Substitutions in a minibinder against a Desulfovibrio PsbP domain protein

An aspartate sits where a strand turns into a loop, placing a negative charge beside a surface rich in leucine, valine and alanine. This is the site on our target, a PsbP C-terminal domain-containing protein from Desulfovibrio. The structures and binding effects described here are all computed, not measured.

Target sequence: MIPLFREIRPVFRLLGMLLLLSAAGPASAQDFGWFELDIPPDWQAEEPRRLGGTWVLSLRNAEAGSQVSILVGKTAGPPDAADVAGLLRAATGVPEPARRLKGRWLFAGKDAQGVDTACVVSADRKAGLYLAVLRSGGAAPAEALLAGLRSKKYPALLPR

Starting minibinder, 63 residues: MNYTFSPEEMARLSLRKQRVVLRFREARARFKARRASESSREAREEFILILAVYLGLVYERAA

Predicted structure:
Amino acid sequence: MIPLFREIRPVFRLLGMLLLLSAAGPASAQDFGWFELDIPPDWQAEEPRRLGGTWVLSLRNAEAGSQVSILVGKTAGPPDAADVAGLLRAATGVPEPARRLKGRWLFAGKDAQGVDTACVVSADRKAGLYLAVLRSGGAAPAEALLAGLRSKKYPALLPR
Amino acid sequence: MNYTFSPEEMARLSLRKQRVVLRFREARARFKARRASESSREAREEFILILAVYLGLVYERAA
């Protein structure tokens, strides 16, 4: 049910082979199906995982002490970014309530471990999808990473 | 808003799904315990992955 049809296209296979031959460079553009992301060289991405119907991409900038997790999931009914943000806020223990901003829902504060945490949740009602960006640690490195987030197919999922 | 499973809801889950709920409860309890920041980074990643599985189950229940 995940629309990852792009992985079969010959152009992406050829591009992947070329990247294996290249030395590490500046930001590396990657297509994750739901979105594309330019990953700067100071960030490391784990292999994406689909876990119980939720897709997860984890990224770390160890030097800056920053972490970003991007979750994509389906809802049973109309997607409700407020509900997802409320669930994530409660689960992480951030006491500040989620609030709406520009059609997204967000919360920020210190989580149960005292770590600076922020989350932005978007929904694409037509696709029945939500996207949550959960970040911890330094804000500026995470903002720089997320500036490279794009989506032609699902622009409503973008956290801006 | 309701991410918890009542005893009745738990009883209706398969054993595998019950283990997901129990694993999440355990992971959240460990996440809430205050410990050295080094271990909290890796624990945070693990917690987020377990939370992701759990969210799938929460939204399946709502179906």

Each step alters the baseline, the best design so far. Substitutions are always in the binder.

Step 1. Problem: Binder F31, in helix 2, lies against target T92, D111, A112 and Q113. Binder F47, in helix 3, touches target A91 and T92. What does F31Q+F47H do?

Solution: Predicted affinity decreases sharply, and the binder cannot be placed reliably. Making both phenylalanines polar probably spoils the packing around target T92, though their shares cannot be separated.

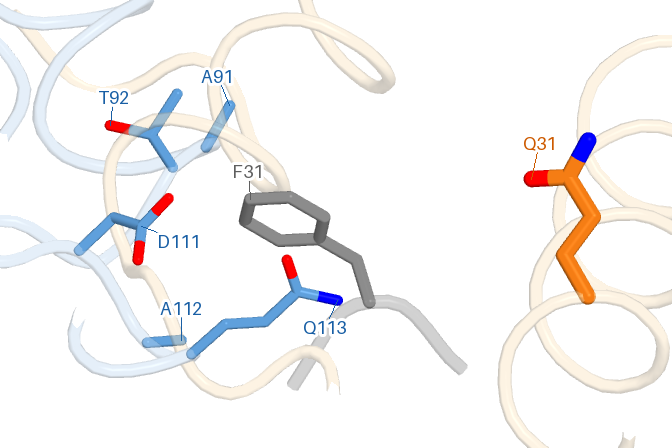
F31Q overlaid on the baseline pose near target T92, D111 and Q113, with the old side chain gray, the new one orange and target residues blue. Throughout, dashed lines are the polar contacts of just the one model drawn; the text counts only contacts that most of the models share.

Step 2. Problem: What if F31T alone replaces the ring lying against target T92 and D111 to Q113?

Solution: This variant is also expected to be a much weaker binder, with no dependable pose. Threonine is presumably too small to cover the surface that the ring spans.

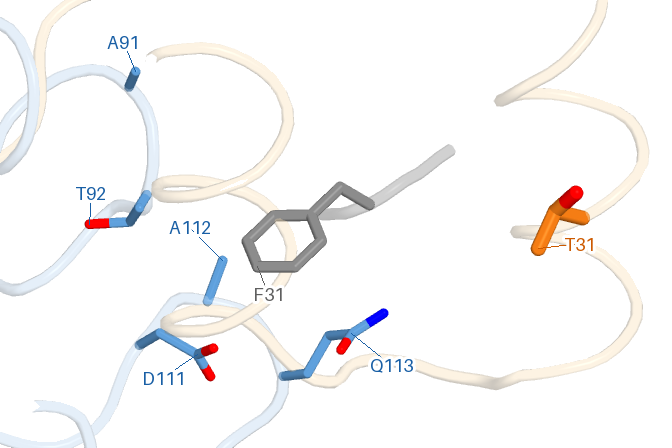
F31T overlaid on the baseline pose beside target T92, D111, A112 and Q113.

Step 3. Problem: Binder S40, in a loop, only grazes target Q113. How does S40N fare?

Solution: Predicted affinity is about the same, so serine stays. The asparagine finds no lasting partner, suggesting that this side chain contributes little.

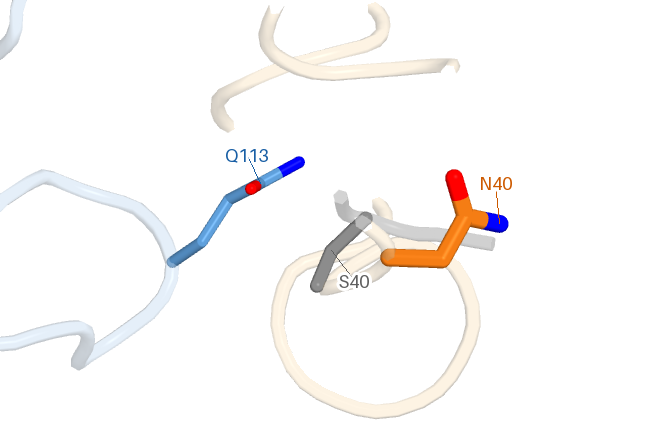
S40N beside target Q113.

Step 4. Problem: Binder R41, at the start of helix 3, rests on target Q67 and hydrogen-bonds to it through its own backbone. What follows from R41P?

Solution: Predicted affinity increases greatly, and R41P enters the baseline. Proline keeps both interactions and also touches target R60. Binder E42 gains a salt bridge to that arginine, and binder R44 a hydrogen bond to target Q113. Removing a positive charge near target R60 is a likely reason, and proline is generally well accommodated in a helix's first turn.

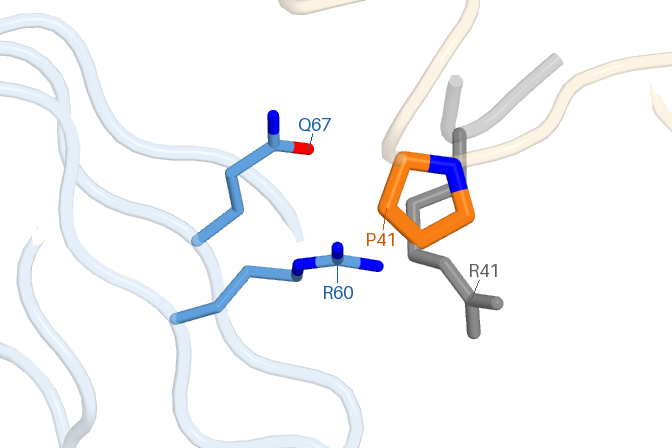
R41P with target R60 and Q67.

Step 5. Problem: In helix 3, binder V53 touches target L51, and binder L55 touches target L87. What does V53F+L55V bring?

Solution: The predicted effect is roughly neutral, and neither is kept. Phenylalanine spreads over target R49, R50, L51 and T54, while valine still reaches target L87. Losses elsewhere, including binder L49 against target L51, may offset the gains.

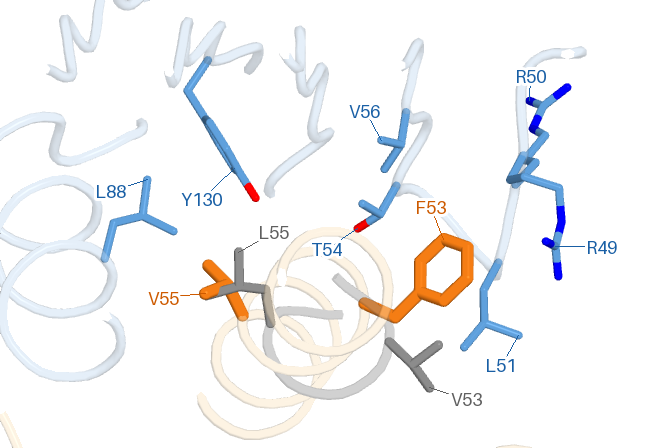
V53F+L55V with target R49, L51, T54, L88 and Y130.

Step 6. Problem: Binder P41 meets target R60 and Q67. One turn along, binder R44 forms a salt bridge with target D111, hydrogen-bonds to target Q113 and S136, and touches target V115. How does P41N+R44T compare?

Solution: It is strongly disfavored by the calculation, and no trustworthy pose emerges. Two short polar side chains may leave this end of helix 3 poorly seated, but neither can be blamed individually.

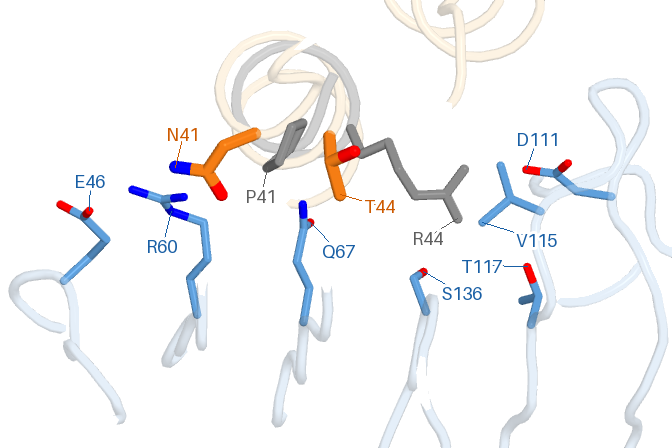
P41N+R44T with target R60, Q67, D111, V115 and S136.

Step 7. Problem: Binder L57, in helix 3, has only a glancing contact with target G52. What happens with L57Q?

Solution: The variant underperforms badly in silico. Glutamine makes no persistent target contact, and the binder shifts: its R28 leaves target A90 and A91, and its F31 leaves target T92, while new contacts form elsewhere. The leucine's own target contact does not explain this; it may support the binder's fold.

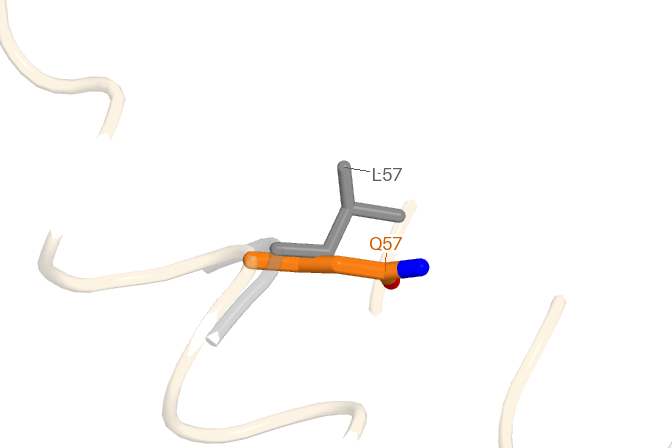
L57Q, with no target residue near enough to be drawn.

Step 8. Problem: Binder R35, in a loop, brushes target Q113. Binder A52, in helix 3, sits against target T54 and makes a backbone hydrogen bond to it. What is the effect of R35L+A52Y?

Solution: The predicted effect is strongly negative, and the bound arrangement is uncertain. Tyrosine may be too large for the alanine's space, although R35L could also contribute.

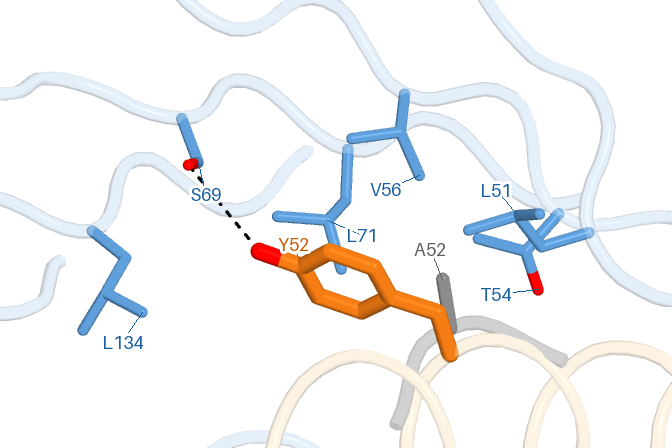
A52Y among target T54, V56, L71 and L134.

Step 9. Problem: Return to binder V53, which leans on target L51. What does V53Y do?

Solution: Predicted affinity hardly moves, and the baseline stands. Tyrosine touches target L51 and G52, while binder R44 loses its hydrogen bond to target Q113. As in step 5, there seems to be room for a ring but little reward.

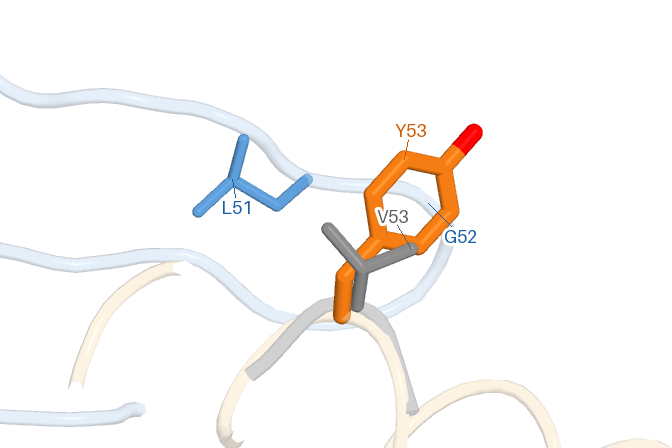
V53Y beside target L51 and G52.

Step 10. Problem: Binder R28, in helix 2, hydrogen-bonds to the backbone of target A90 and A91, while binder R44 pairs with target D111. Where does R28M+R44H lead?

Solution: It is expected to be a far weaker binder. Methionine holds no steady target contact, histidine turns to target Q67, and binder F31 comes away from target T92, D111 and A112. Losing the hydrogen bonds to the end of the target helix may unseat helix 2, but the pair does not isolate that cause.

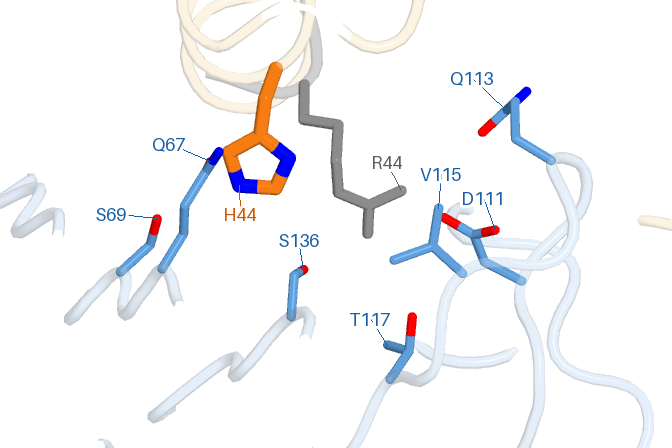
R44H with target Q67, D111, Q113 and S136.

Step 11. Problem: Binder R34, in a loop, lies against target Q113, and binder V53 against target L51. What comes of R34T+V53E?

Solution: The pair outperforms the baseline in silico, and both are carried forward. Threonine only skims target Q113, and glutamate keeps the contact with target L51, so the contacts offer no clear explanation. Reducing the binder's positive charge might help, but neither substitution can take the credit alone.

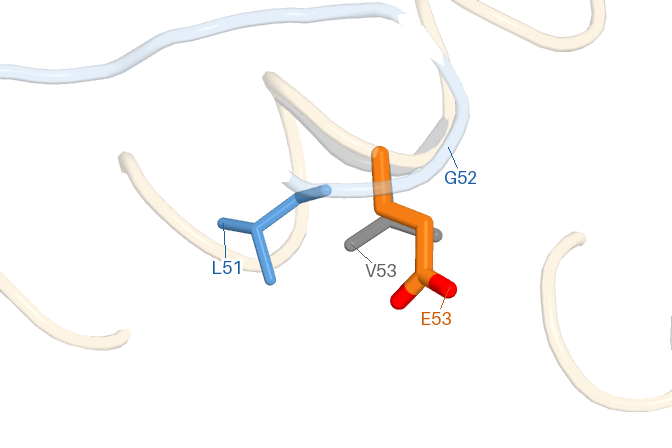
V53E beside target L51 and G52.

Step 12. Problem: The binder's own L51, midway along helix 3, nestles against target L88 and A91. How does L51G fare?

Solution: Predicted affinity decreases. Glycine has no side chain to reach that nonpolar patch, and its flexibility may also loosen the helix.

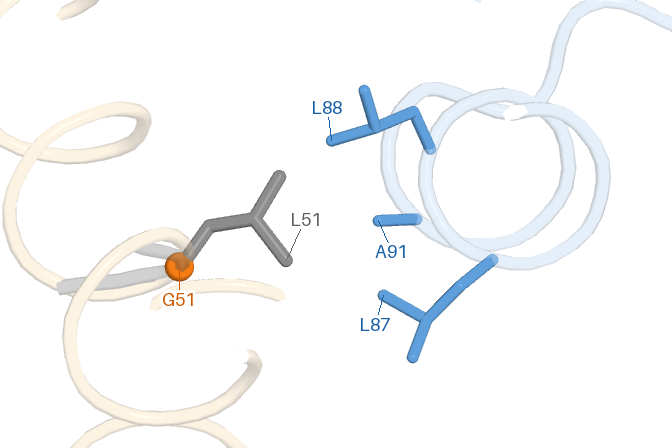
Binder L51G facing target L87, L88 and A91.

Step 13. Problem: What if the same leucine, against target L88 and A91, undergoes L51E instead?

Solution: The predicted effect is negative, and this time large. Glutamate touches target A91 but no longer L88. Burying a charge against nonpolar residues probably costs more than leaving a gap.

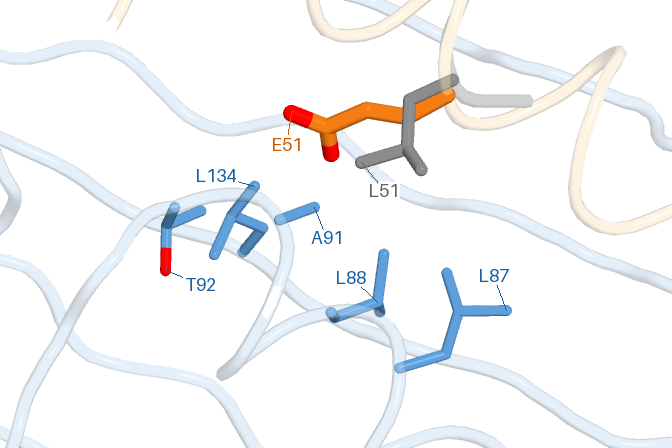
Binder L51E with target L87, L88, A91, T92 and L134.

Step 14. Problem: Binder L49, also in helix 3, contacts target R49, L51 and V56. What does L49E do?

Solution: The calculation shows no real preference, so leucine remains. Glutamate loses target V56 but still lies along target R49 and L51, forming a salt bridge with the arginine. Unlike in step 13, the charge has a partner, which plausibly compensates for lost packing.

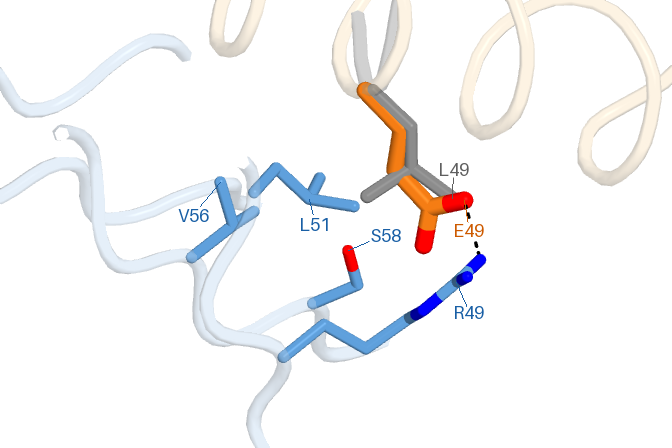
Binder L49E with target R49, L51, V56 and S58.

Step 15. Problem: Binder L49 has those same neighbors, and binder A52 sits on target T54. What about L49Y+A52E?

Solution: Predicted affinity decreases steeply, leaving no reliable pose to inspect. Together with step 8, this suggests limited room at binder position 52, though neither step changes it alone.

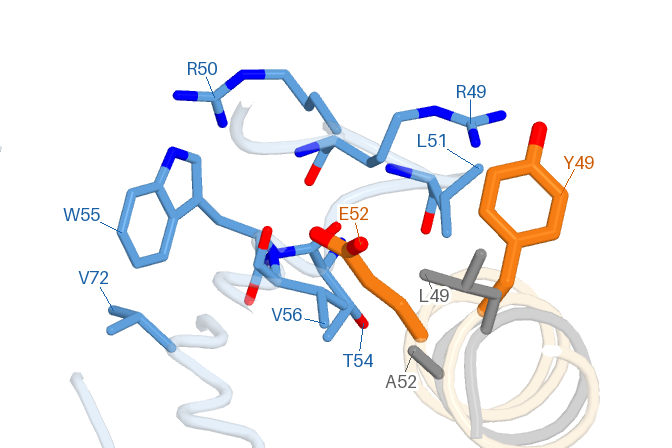
L49Y+A52E overlaid on the baseline pose near target R49, L51, T54 and V56.

Step 16. Problem: Binder R44 has its salt bridge to target D111, hydrogen bonds to target Q113 and S136, and contact with target V115. What happens with R44Y?

Solution: Predicted affinity is essentially unchanged, and arginine is retained. Tyrosine gives up those interactions and rests against target S136. The salt bridge thus appears dispensable, at least when another large side chain fills the space, so its loss alone is unlikely to explain steps 6 and 10.

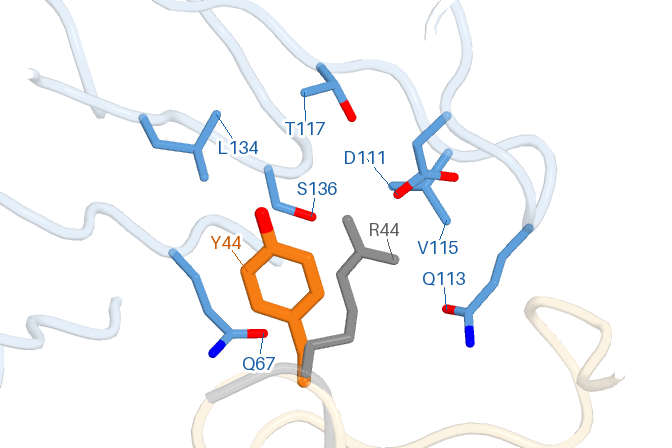
R44Y with target D111, Q113, V115 and S136.

Step 17. Problem: Binder Y59, late in helix 3, touches target T75 and V84, and hydrogen-bonds to target D83 and the V84 backbone. How does Y59R compare?

Solution: It is favored by the calculation and joins the baseline. Arginine forms salt bridges with target D80 and D83, while binder A52 and L55 gain contacts with target L71 and Y130, respectively. A positive charge likely suits this acidic edge better than a ring does.

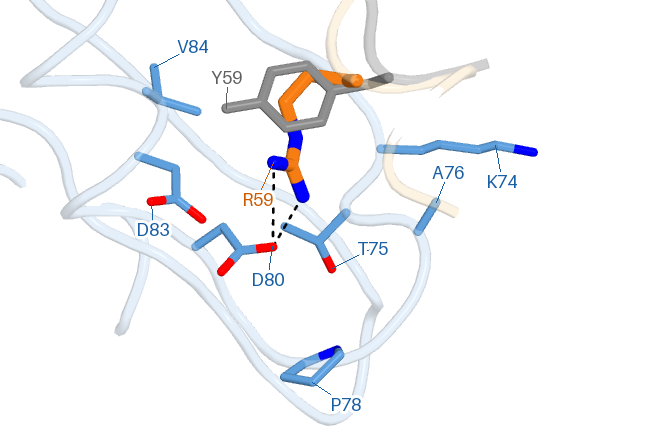
Y59R with target T75, D80, D83 and V84.

Step 18. Problem: Binder P41 rests on target R60 and Q67, with a backbone hydrogen bond to the latter. What does P41I do?

Solution: The two perform about equally in silico, and proline stays. Isoleucine preserves those contacts and adds target A62. This suggests that step 4 owes more to replacing arginine with a nonpolar residue than to proline's rigidity.

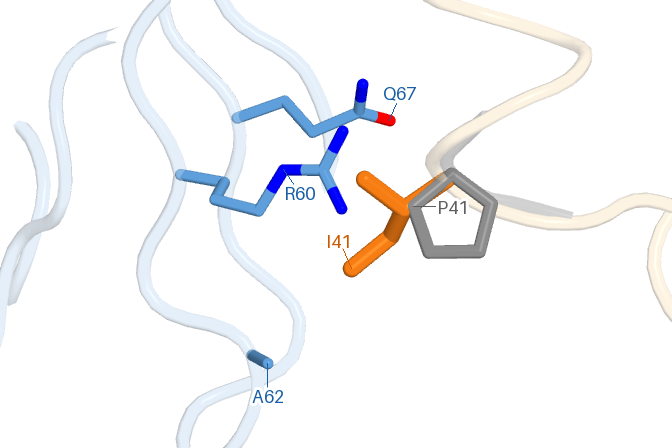
P41I with target R60, A62 and Q67.

The best design of the series carries R34T+R41P+V53E+Y59R and is expected to be a much stronger binder than the start.

Its sequence: MNYTFSPEEMARLSLRKQRVVLRFREARARFKATRASESSPEAREEFILILAEYLGLVRERAA

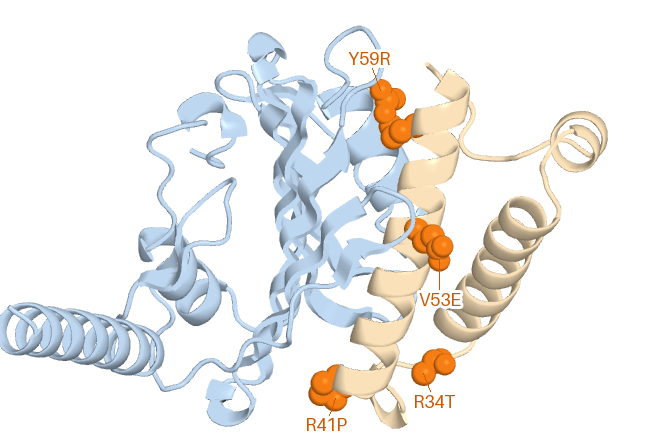
The whole final complex, with the target pale blue, the binder pale orange and the side chains that differ from the start as orange spheres.

What, then, does this target want? The predictions favor a nonpolar center, with phenylalanine at binder position 31 against target T92 and D111 to Q113, and leucine at binder position 51 against target L88 and A91. At the edges they favor residues suited to the local charge: proline or isoleucine at binder position 41 beside target R60, and arginine at binder position 59 beside target D80 and D83. Paired substitutions give less certain support for keeping binder R28, F47 and a small A52, and for combining T34 with E53.

There is some latitude in the binder, with arginine or tyrosine at 44, leucine or glutamate at 49, and room for a ring at 53, though without predicted gain. The calculations argue against a small polar residue at binder position 31, arginine at 41, glycine or glutamate at 51 and probably bulk at 52. They also disfavor glutamine in place of binder L57, even though that leucine scarcely meets the target.